Client: The target is the putative endonuclease SegE-like GIY-YIG domain-containing protein from Enterobacterales.

Target sequence: MASNDEQDMKWAMWYRDEDFIPEETACFVYIIQFPNSGEFYIGQKRVWKSVKNVSEIKSTSKQSNWNDYTSSSKSVNDMIEAGEPFKKSILACYPTYAEALHCESALICMLCSQWGSLNKALMAKFKFTAGMDKEHMQKIRGLLEDLA

Starting minibinder: DDEDNEKFWKEDLKKFKKFQKKYRKFAATPDASSAKSKKKFKKMMFNPISKKAKELKKKGFSDDKVSDFINVANFVLSLMVDQ

Predicted structure:
Amino acid sequence: MASNDEQDMKWAMWYRDEDFIPEETACFVYIIQFPNSGEFYIGQKRVWKSVKNVSEIKSTSKQSNWNDYTSSSKSVNDMIEAGEPFKKSILACYPTYAEALHCESALICMLCSQWGSLNKALMAKFKFTAGMDKEHMQKIRGLLEDLA
Amino acid sequence: DDEDNEKFWKEDLKKFKKFQKKYRKFAATPDASSAKSKKKFKKMMFNPISKKAKELKKKGFSDDKVSDFINVANFVLSLMVDQ
Repeated sequence: MASNDEQDMKWAMWYRDEDFIPEETACFVYIIQFPNSGEFYIGQKRVWKSVKNVSEIKSTSKQSNWNDYTSSSKSVNDMIEAGEPFKKSILACYPTYAEALHCESALICMLCSQWGSLNKALMAKFKFTAGMDKEHMQKIRGLLEDLA
Repeated sequence: DDEDNEKFWKEDLKKFKKFQKKYRKFAATPDASSAKSKKKFKKMMFNPISKKAKELKKKGFSDDKVSDFINVANFVLSLMVDQ
């Protein structure tokens, strides 16, 4: 039914007391979960076209297709197109692409040993400088505690 | 290109599974929470990380790729141990 498809396509916040604010977000890190199989995929999505830092947002800037987005992963998209129930959740929102890439990479590396992980690769060119402060690391550790 | 990047990290994600297995064995020891034990484990992991970095360089991966591996591996190690 269309209502079920619309519910599956809606982004949920992983933490219900956090808000997604597009004007404060260059990129968010997400999870797609398939409850029937127990499989999952970790990804990231830019909120604004050609924007890597919220300081770059202009009145002419356009948002990406983040609202309807699922994944660049063929495996994930094949499962969704086959009608598998799924849940899209935003794990963390970042003012910079570098922070989101750092968080995504940490989650993929730490969760890749789990049976249900659908991730096959990392983005190659992230820089550690964005991901070294203690607050950023505490966010990642909290997510790992929830997802491990 | 994107295919080369996926091939590079596919092998490295397998190595991270091995690192996590080593950590699980360490974490099961009675003294795992102590600062001394955590420091010892981190030092022990320098050899496997250095060995893999040398293997990647021997396989012809760029210095930038090898540096990326080392940085991610040390970051993962810190996430596992410095909770």

Consultant: Every structure and outcome here is computed rather than measured, with each effect drawn from comparing predicted interfaces.

Client: If you tried N5T, W9Y, K17F and Q20H in the binder, what would you anticipate for predicted binding?

Consultant: A predicted decline, so the start remains the reference. Neither it nor this helix 1 variant docks reliably, so contacts cannot explain the drop.

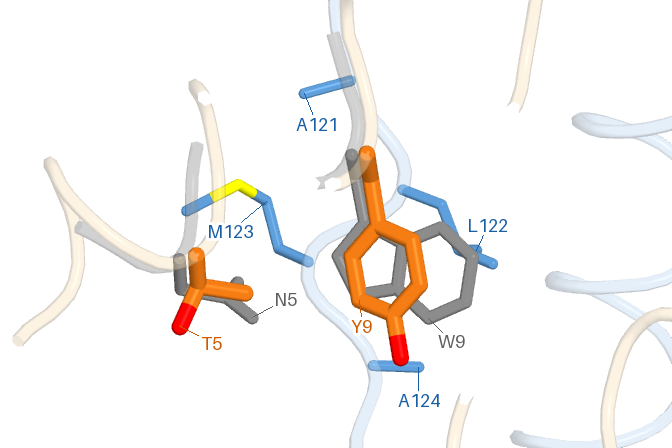
W9Y and N5T near target A121 to A124, with old side chains gray, new ones orange and target residues blue. Here and below, any dashes link polar atoms that lie close in one sampled model; some don't hold up in repeat predictions, and the text doesn't count them.

Client: Are D12V, Q20K, N71K and N74Q predicted to strengthen or weaken binding?

Consultant: They are predicted to strengthen it, and this becomes the reference. A credible pose appears: K20 in binder helix 1 lies against target M110 and hydrogen-bonds to its backbone, while K71 in helix 3 meets target F128. Binder V12 and Q74 make no consistent contact, though no single swap can take the credit.

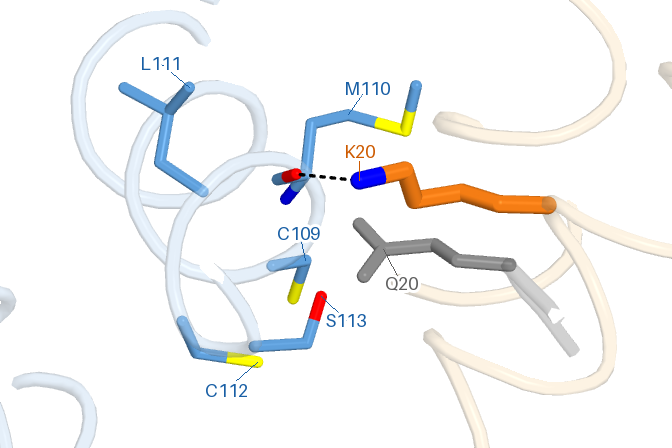
Q20K near target C109 to S113.

Client: Would the L79R variant be expected to bind less well than the reference?

Consultant: Yes, far weaker binding is predicted. Binder L79 nestles against target M137, I140 and R141, with a backbone hydrogen bond to R141. Arginine leaves no reliable pose, probably because it brings charge into a greasy patch beside another positive residue.

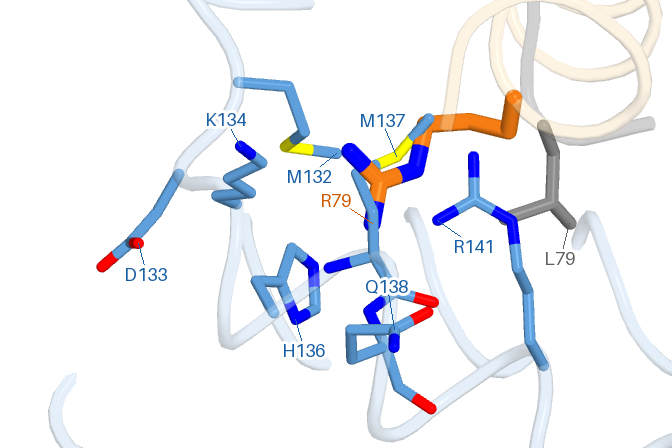
L79R overlaid on the reference pose, near target M137, Q138 and R141.

Client: Could K10W with D68A give the binder a tighter predicted hold?

Consultant: No, a looser hold is predicted. In the reference, binder K10 grazes target K120 and binder D68 rests against target K125; the variant's placement is uncertain. Removing an acid beside that lysine may hurt, but the tryptophan could too.

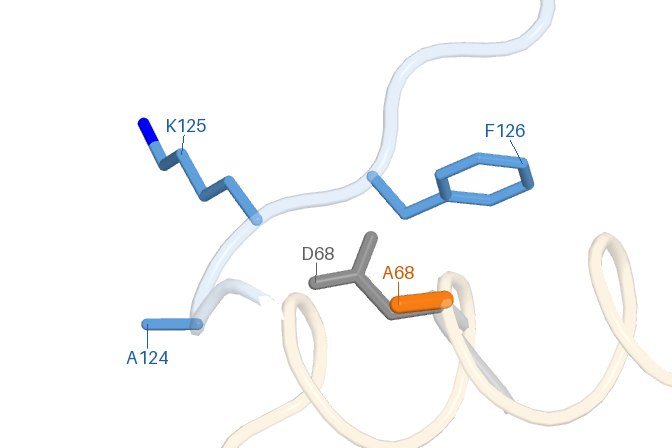
D68A near target A124, K125 and F126.

Client: Evaluate N5L, K20Y, D68E and K71R against the reference.

Consultant: The variant probably underperforms it. This step alters the binder's contacts with target M110, K125 and F128 all at once, and without a dependable pose the cause stays open.

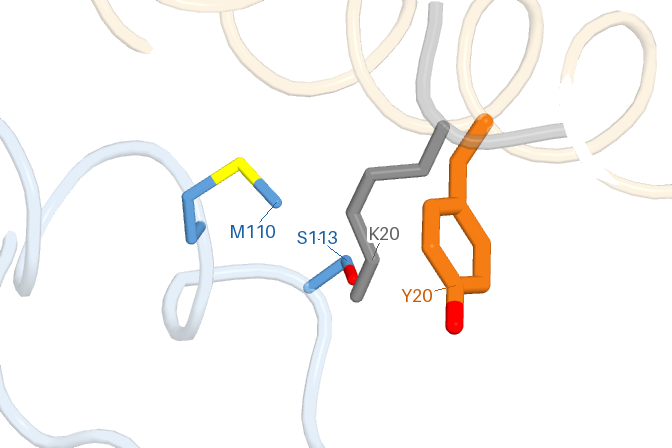
K20Y near target M110 and S113.

Client: What would you anticipate from N5E, F16E, F75M and L79M?

Consultant: A large decline in predicted binding, with no trustworthy pose. In the reference, binder F16 covers target C109, while binder F75 reaches target H102, A106, F128, M132 and M137. Charging F16 and trading F75 and L79 for flexible methionines plausibly disrupts the hydrophobic center of the interface.

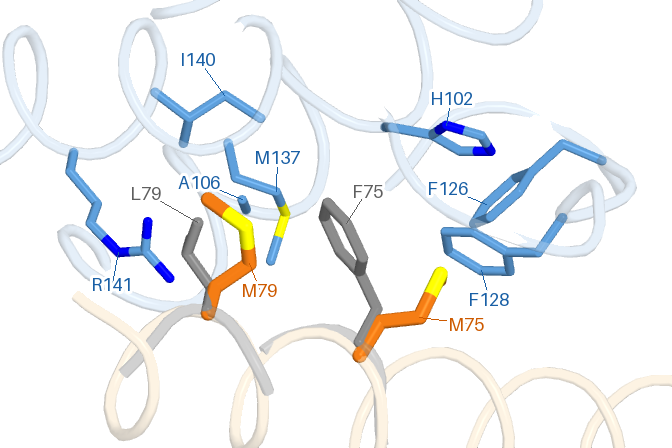
F75M and L79M overlaid on the reference pose, near target H102, A106, M137 and I140.

Client: Is W9L predicted to strengthen or weaken binding?

Consultant: It is predicted to strengthen it greatly, and the variant becomes the reference. Binder W9 sits against target A121 and L122, whereas leucine lies along N119, K120 and A121 of that loop. Binder E6 gains a backbone-to-backbone hydrogen bond with target K120, although binder D64 loses its salt bridge to target K125. The smaller, aliphatic side chain seemingly lets helix 1 settle against the loop.

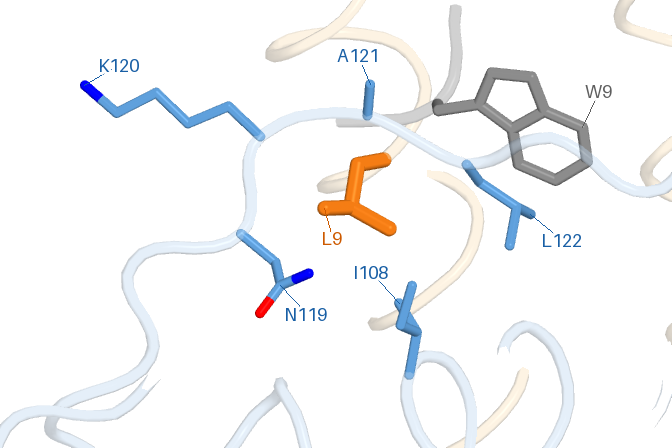
W9L near target I108 and N119 to L122.

Client: Would weaker binding be expected with K15Y and D68T?

Consultant: No, better binding is expected, and both swaps join the reference. Binder D68 now leans on target A124; threonine keeps that contact and adds a hydrogen bond to the A124 backbone. Binder position 15 has no lasting contact before or after, so threonine is the likelier contributor, though this step doesn't isolate it.

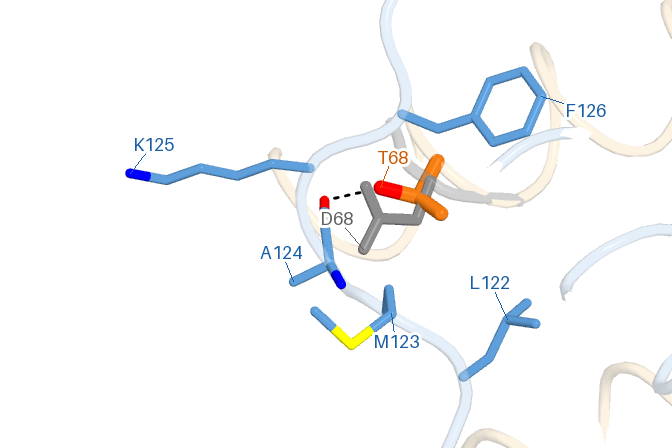
D68T near target L122 to F126.

Client: Could L79P tighten the predicted hold?

Consultant: No, the predicted hold is far looser, and the pose becomes unreliable. Proline probably cannot fill leucine's place against target M137, I140 and R141, and its ring tends to distort helices.

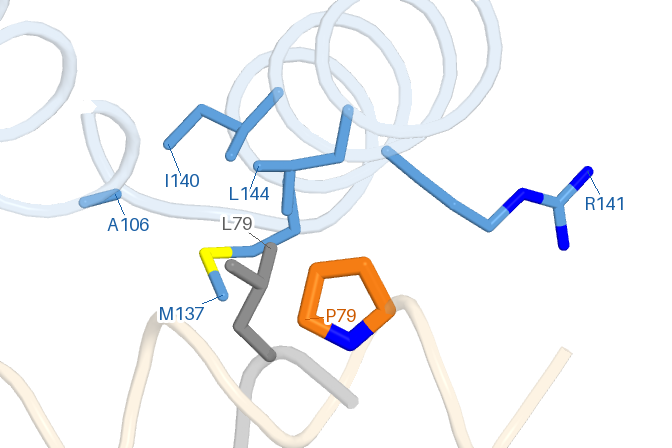
L79P near target M137, I140, R141 and L144.

Client: How does F8N with F16D compare with the reference?

Consultant: It probably underperforms by a wide margin, with no convincing pose. Binder F8 only skims target L122, while binder F16 covers target C109. Both steps that put an acid at position 16 fare very poorly, suggesting it needs to be nonpolar, though both include other swaps.

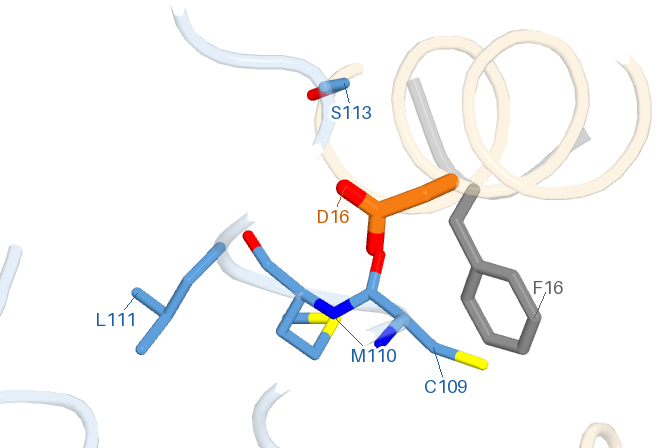
F16D overlaid on the reference pose, near target C109, M110, L111 and S113.

Client: If you tried L13M, what would you anticipate?

Consultant: A decline in predicted binding. Methionine touches target C109, C112 and S113 just as leucine does, while binder F75 trades target F126 for A106. The contacts give no clear cause; branched leucine may simply fit more snugly.

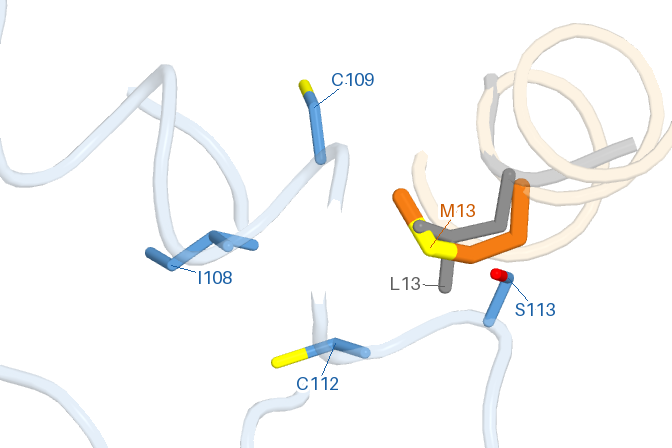
L13M near target I108, C109, C112 and S113.

Client: Is K71R with L79R expected to strengthen or weaken binding?

Consultant: The pair is predicted to weaken it sharply. In the reference, binder K71 lies against target F126 and binder L79 fills its hydrophobic patch; the variant has no reliable placement. L79R alone is already very damaging in an earlier step, making it the main suspect.

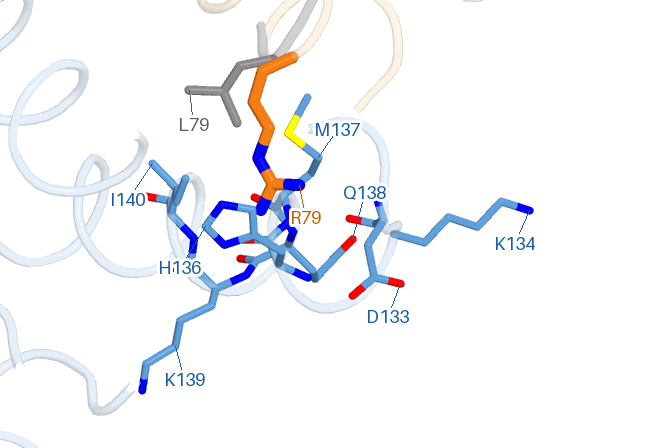
L79R overlaid on the reference pose, near target K134, M137 and I140.

Client: Would the E6D variant be expected to bind less well?

Consultant: No, comparable binding is predicted, and the reference keeps E6. Either acid touches target K120 and makes the same backbone-to-backbone hydrogen bond, which presumably depends little on side-chain length.

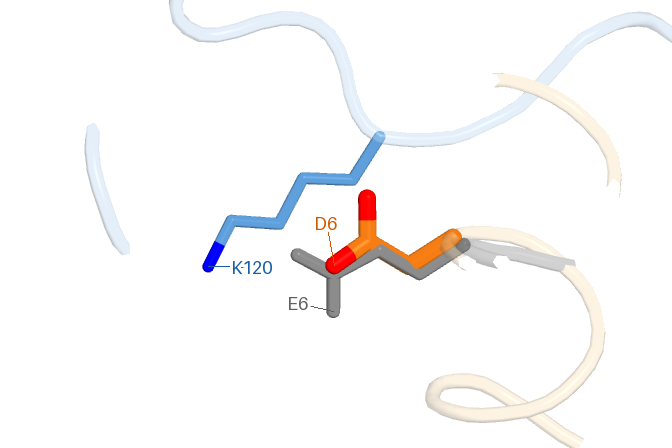
E6D near target K120.

Client: Could F16M with M80F give a tighter predicted hold?

Consultant: No, a looser one is expected. Binder M16 keeps target C109 and adds M110, which binder position 80 still touches. However, binder L13 and K20 lose their contacts with target S113, and binder F19 loses target M110. Repacking around that methionine may displace the neighbors.

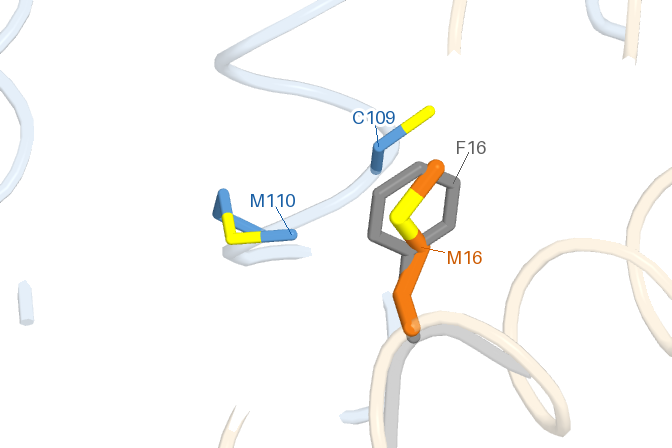
F16M near target C109 and M110.

Client: Evaluate how N5D, K20L, V72I and M80L affect the binder.

Consultant: The variant probably underperforms the reference. Binder D5, I72 and L80 retain their positions' contacts, and L80 adds a backbone hydrogen bond to target R141. But binder L20 merely brushes target M110, without lysine's hydrogen bonds to that residue's backbone and to target S113. That loss is a plausible cause, though not an isolated one.

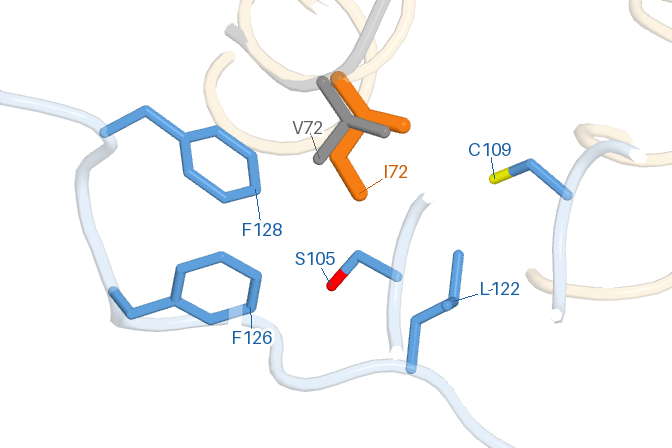
V72I near target S105, C109 and F126.

Client: What would you anticipate from F8I with L13F?

Consultant: A large predicted decline, leaving the pose uncertain. Binder F8 hardly reaches target L122, whereas binder L13 tucks against target C109, C112 and S113. A phenyl ring may be too bulky there, consistent with methionine also falling short of leucine, but F8I could contribute.

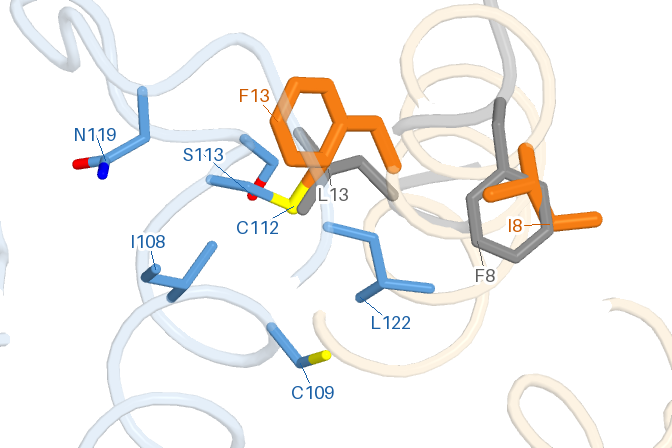
L13F and F8I near target C109, C112, S113 and L122.

Client: Is K20Q with Q83W predicted to strengthen or weaken binding?

Consultant: Neither; predicted binding stays about the same, and the reference stands. Binder Q20 keeps the hydrogen bond to target M110's backbone but loses the one to S113. In the binder's tail, W83 extends the contact with target R141 to K134 and M137. The effects may be small, or may cancel.

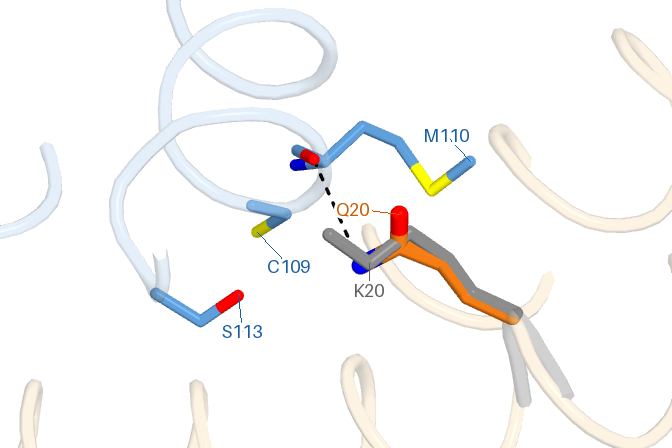
K20Q near target C109, M110 and S113.

Client: Would the L9H variant be expected to bind less well?

Consultant: Yes, weaker binding is predicted. Histidine keeps leucine's contacts with target N119, K120 and A121 and adds a hydrogen bond to the N119 backbone. Yet binder E6 loses its backbone bond to target K120. That bond is also absent with tryptophan, suggesting leucine seats the helix better than either ring.

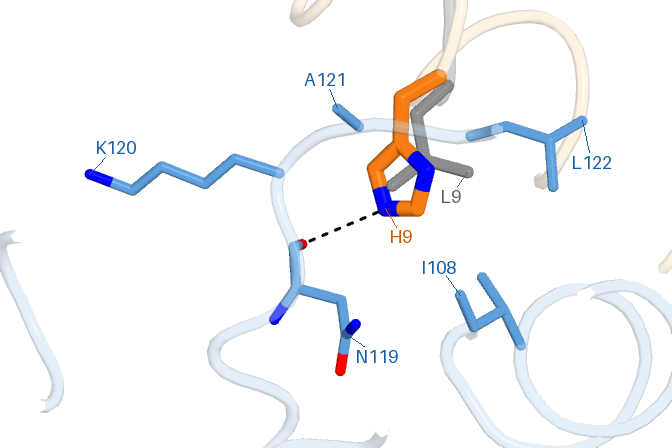
L9H near target I108 and N119 to L122.

Client: Which design comes out best overall?

Consultant: The one carrying W9L, D12V, K15Y, Q20K, D68T, N71K and N74Q. It has a confidently modelled interface and is predicted to bind far better than the start.

Final sequence: DDEDNEKFLKEVLKYFKKFKKKYRKFAATPDASSAKSKKKFKKMMFNPISKKAKELKKKGFSDDKVSTFIKVAQFVLSLMVDQ

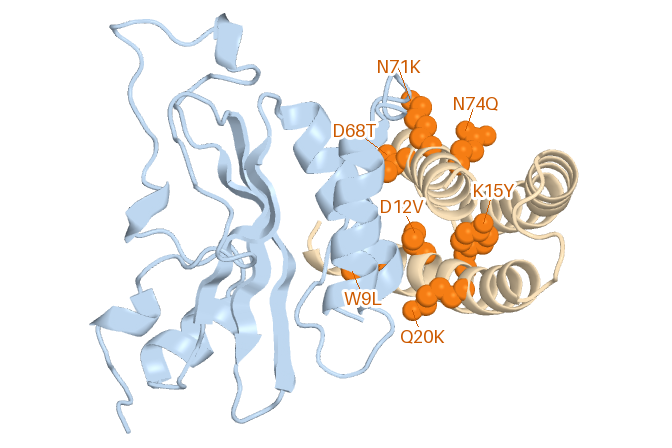
The whole final complex, with the target pale blue, the binder pale orange and side chains that differ from the start as orange spheres.

Client: What does this target want from a binder?

Consultant: The predictions favor two helices presenting a hydrophobic face. On binder helix 1, they favor leucine at 9 against the target's N119 to A121 loop, and leucine at 13 and phenylalanine at 16 around target C109. On helix 3, binder F75 spans target H102, F126, M137 and I140, while binder L79 meets target M137, I140 and R141. Single swaps support the three leucines; the case for the phenylalanines rests on contacts and combined swaps.

Around that face, they favor hydrogen bonds to the target's backbone: from the binder's main chain at 6 to target K120, from a long polar side chain at 20 to target M110, and from threonine at 68 to target A124.

They disfavor arginine or proline at binder position 79, tryptophan or histidine at 9 and methionine at 13, and, less certainly, phenylalanine at 13 and acids at 16. An added contact seems worth little if it unsettles those already in place.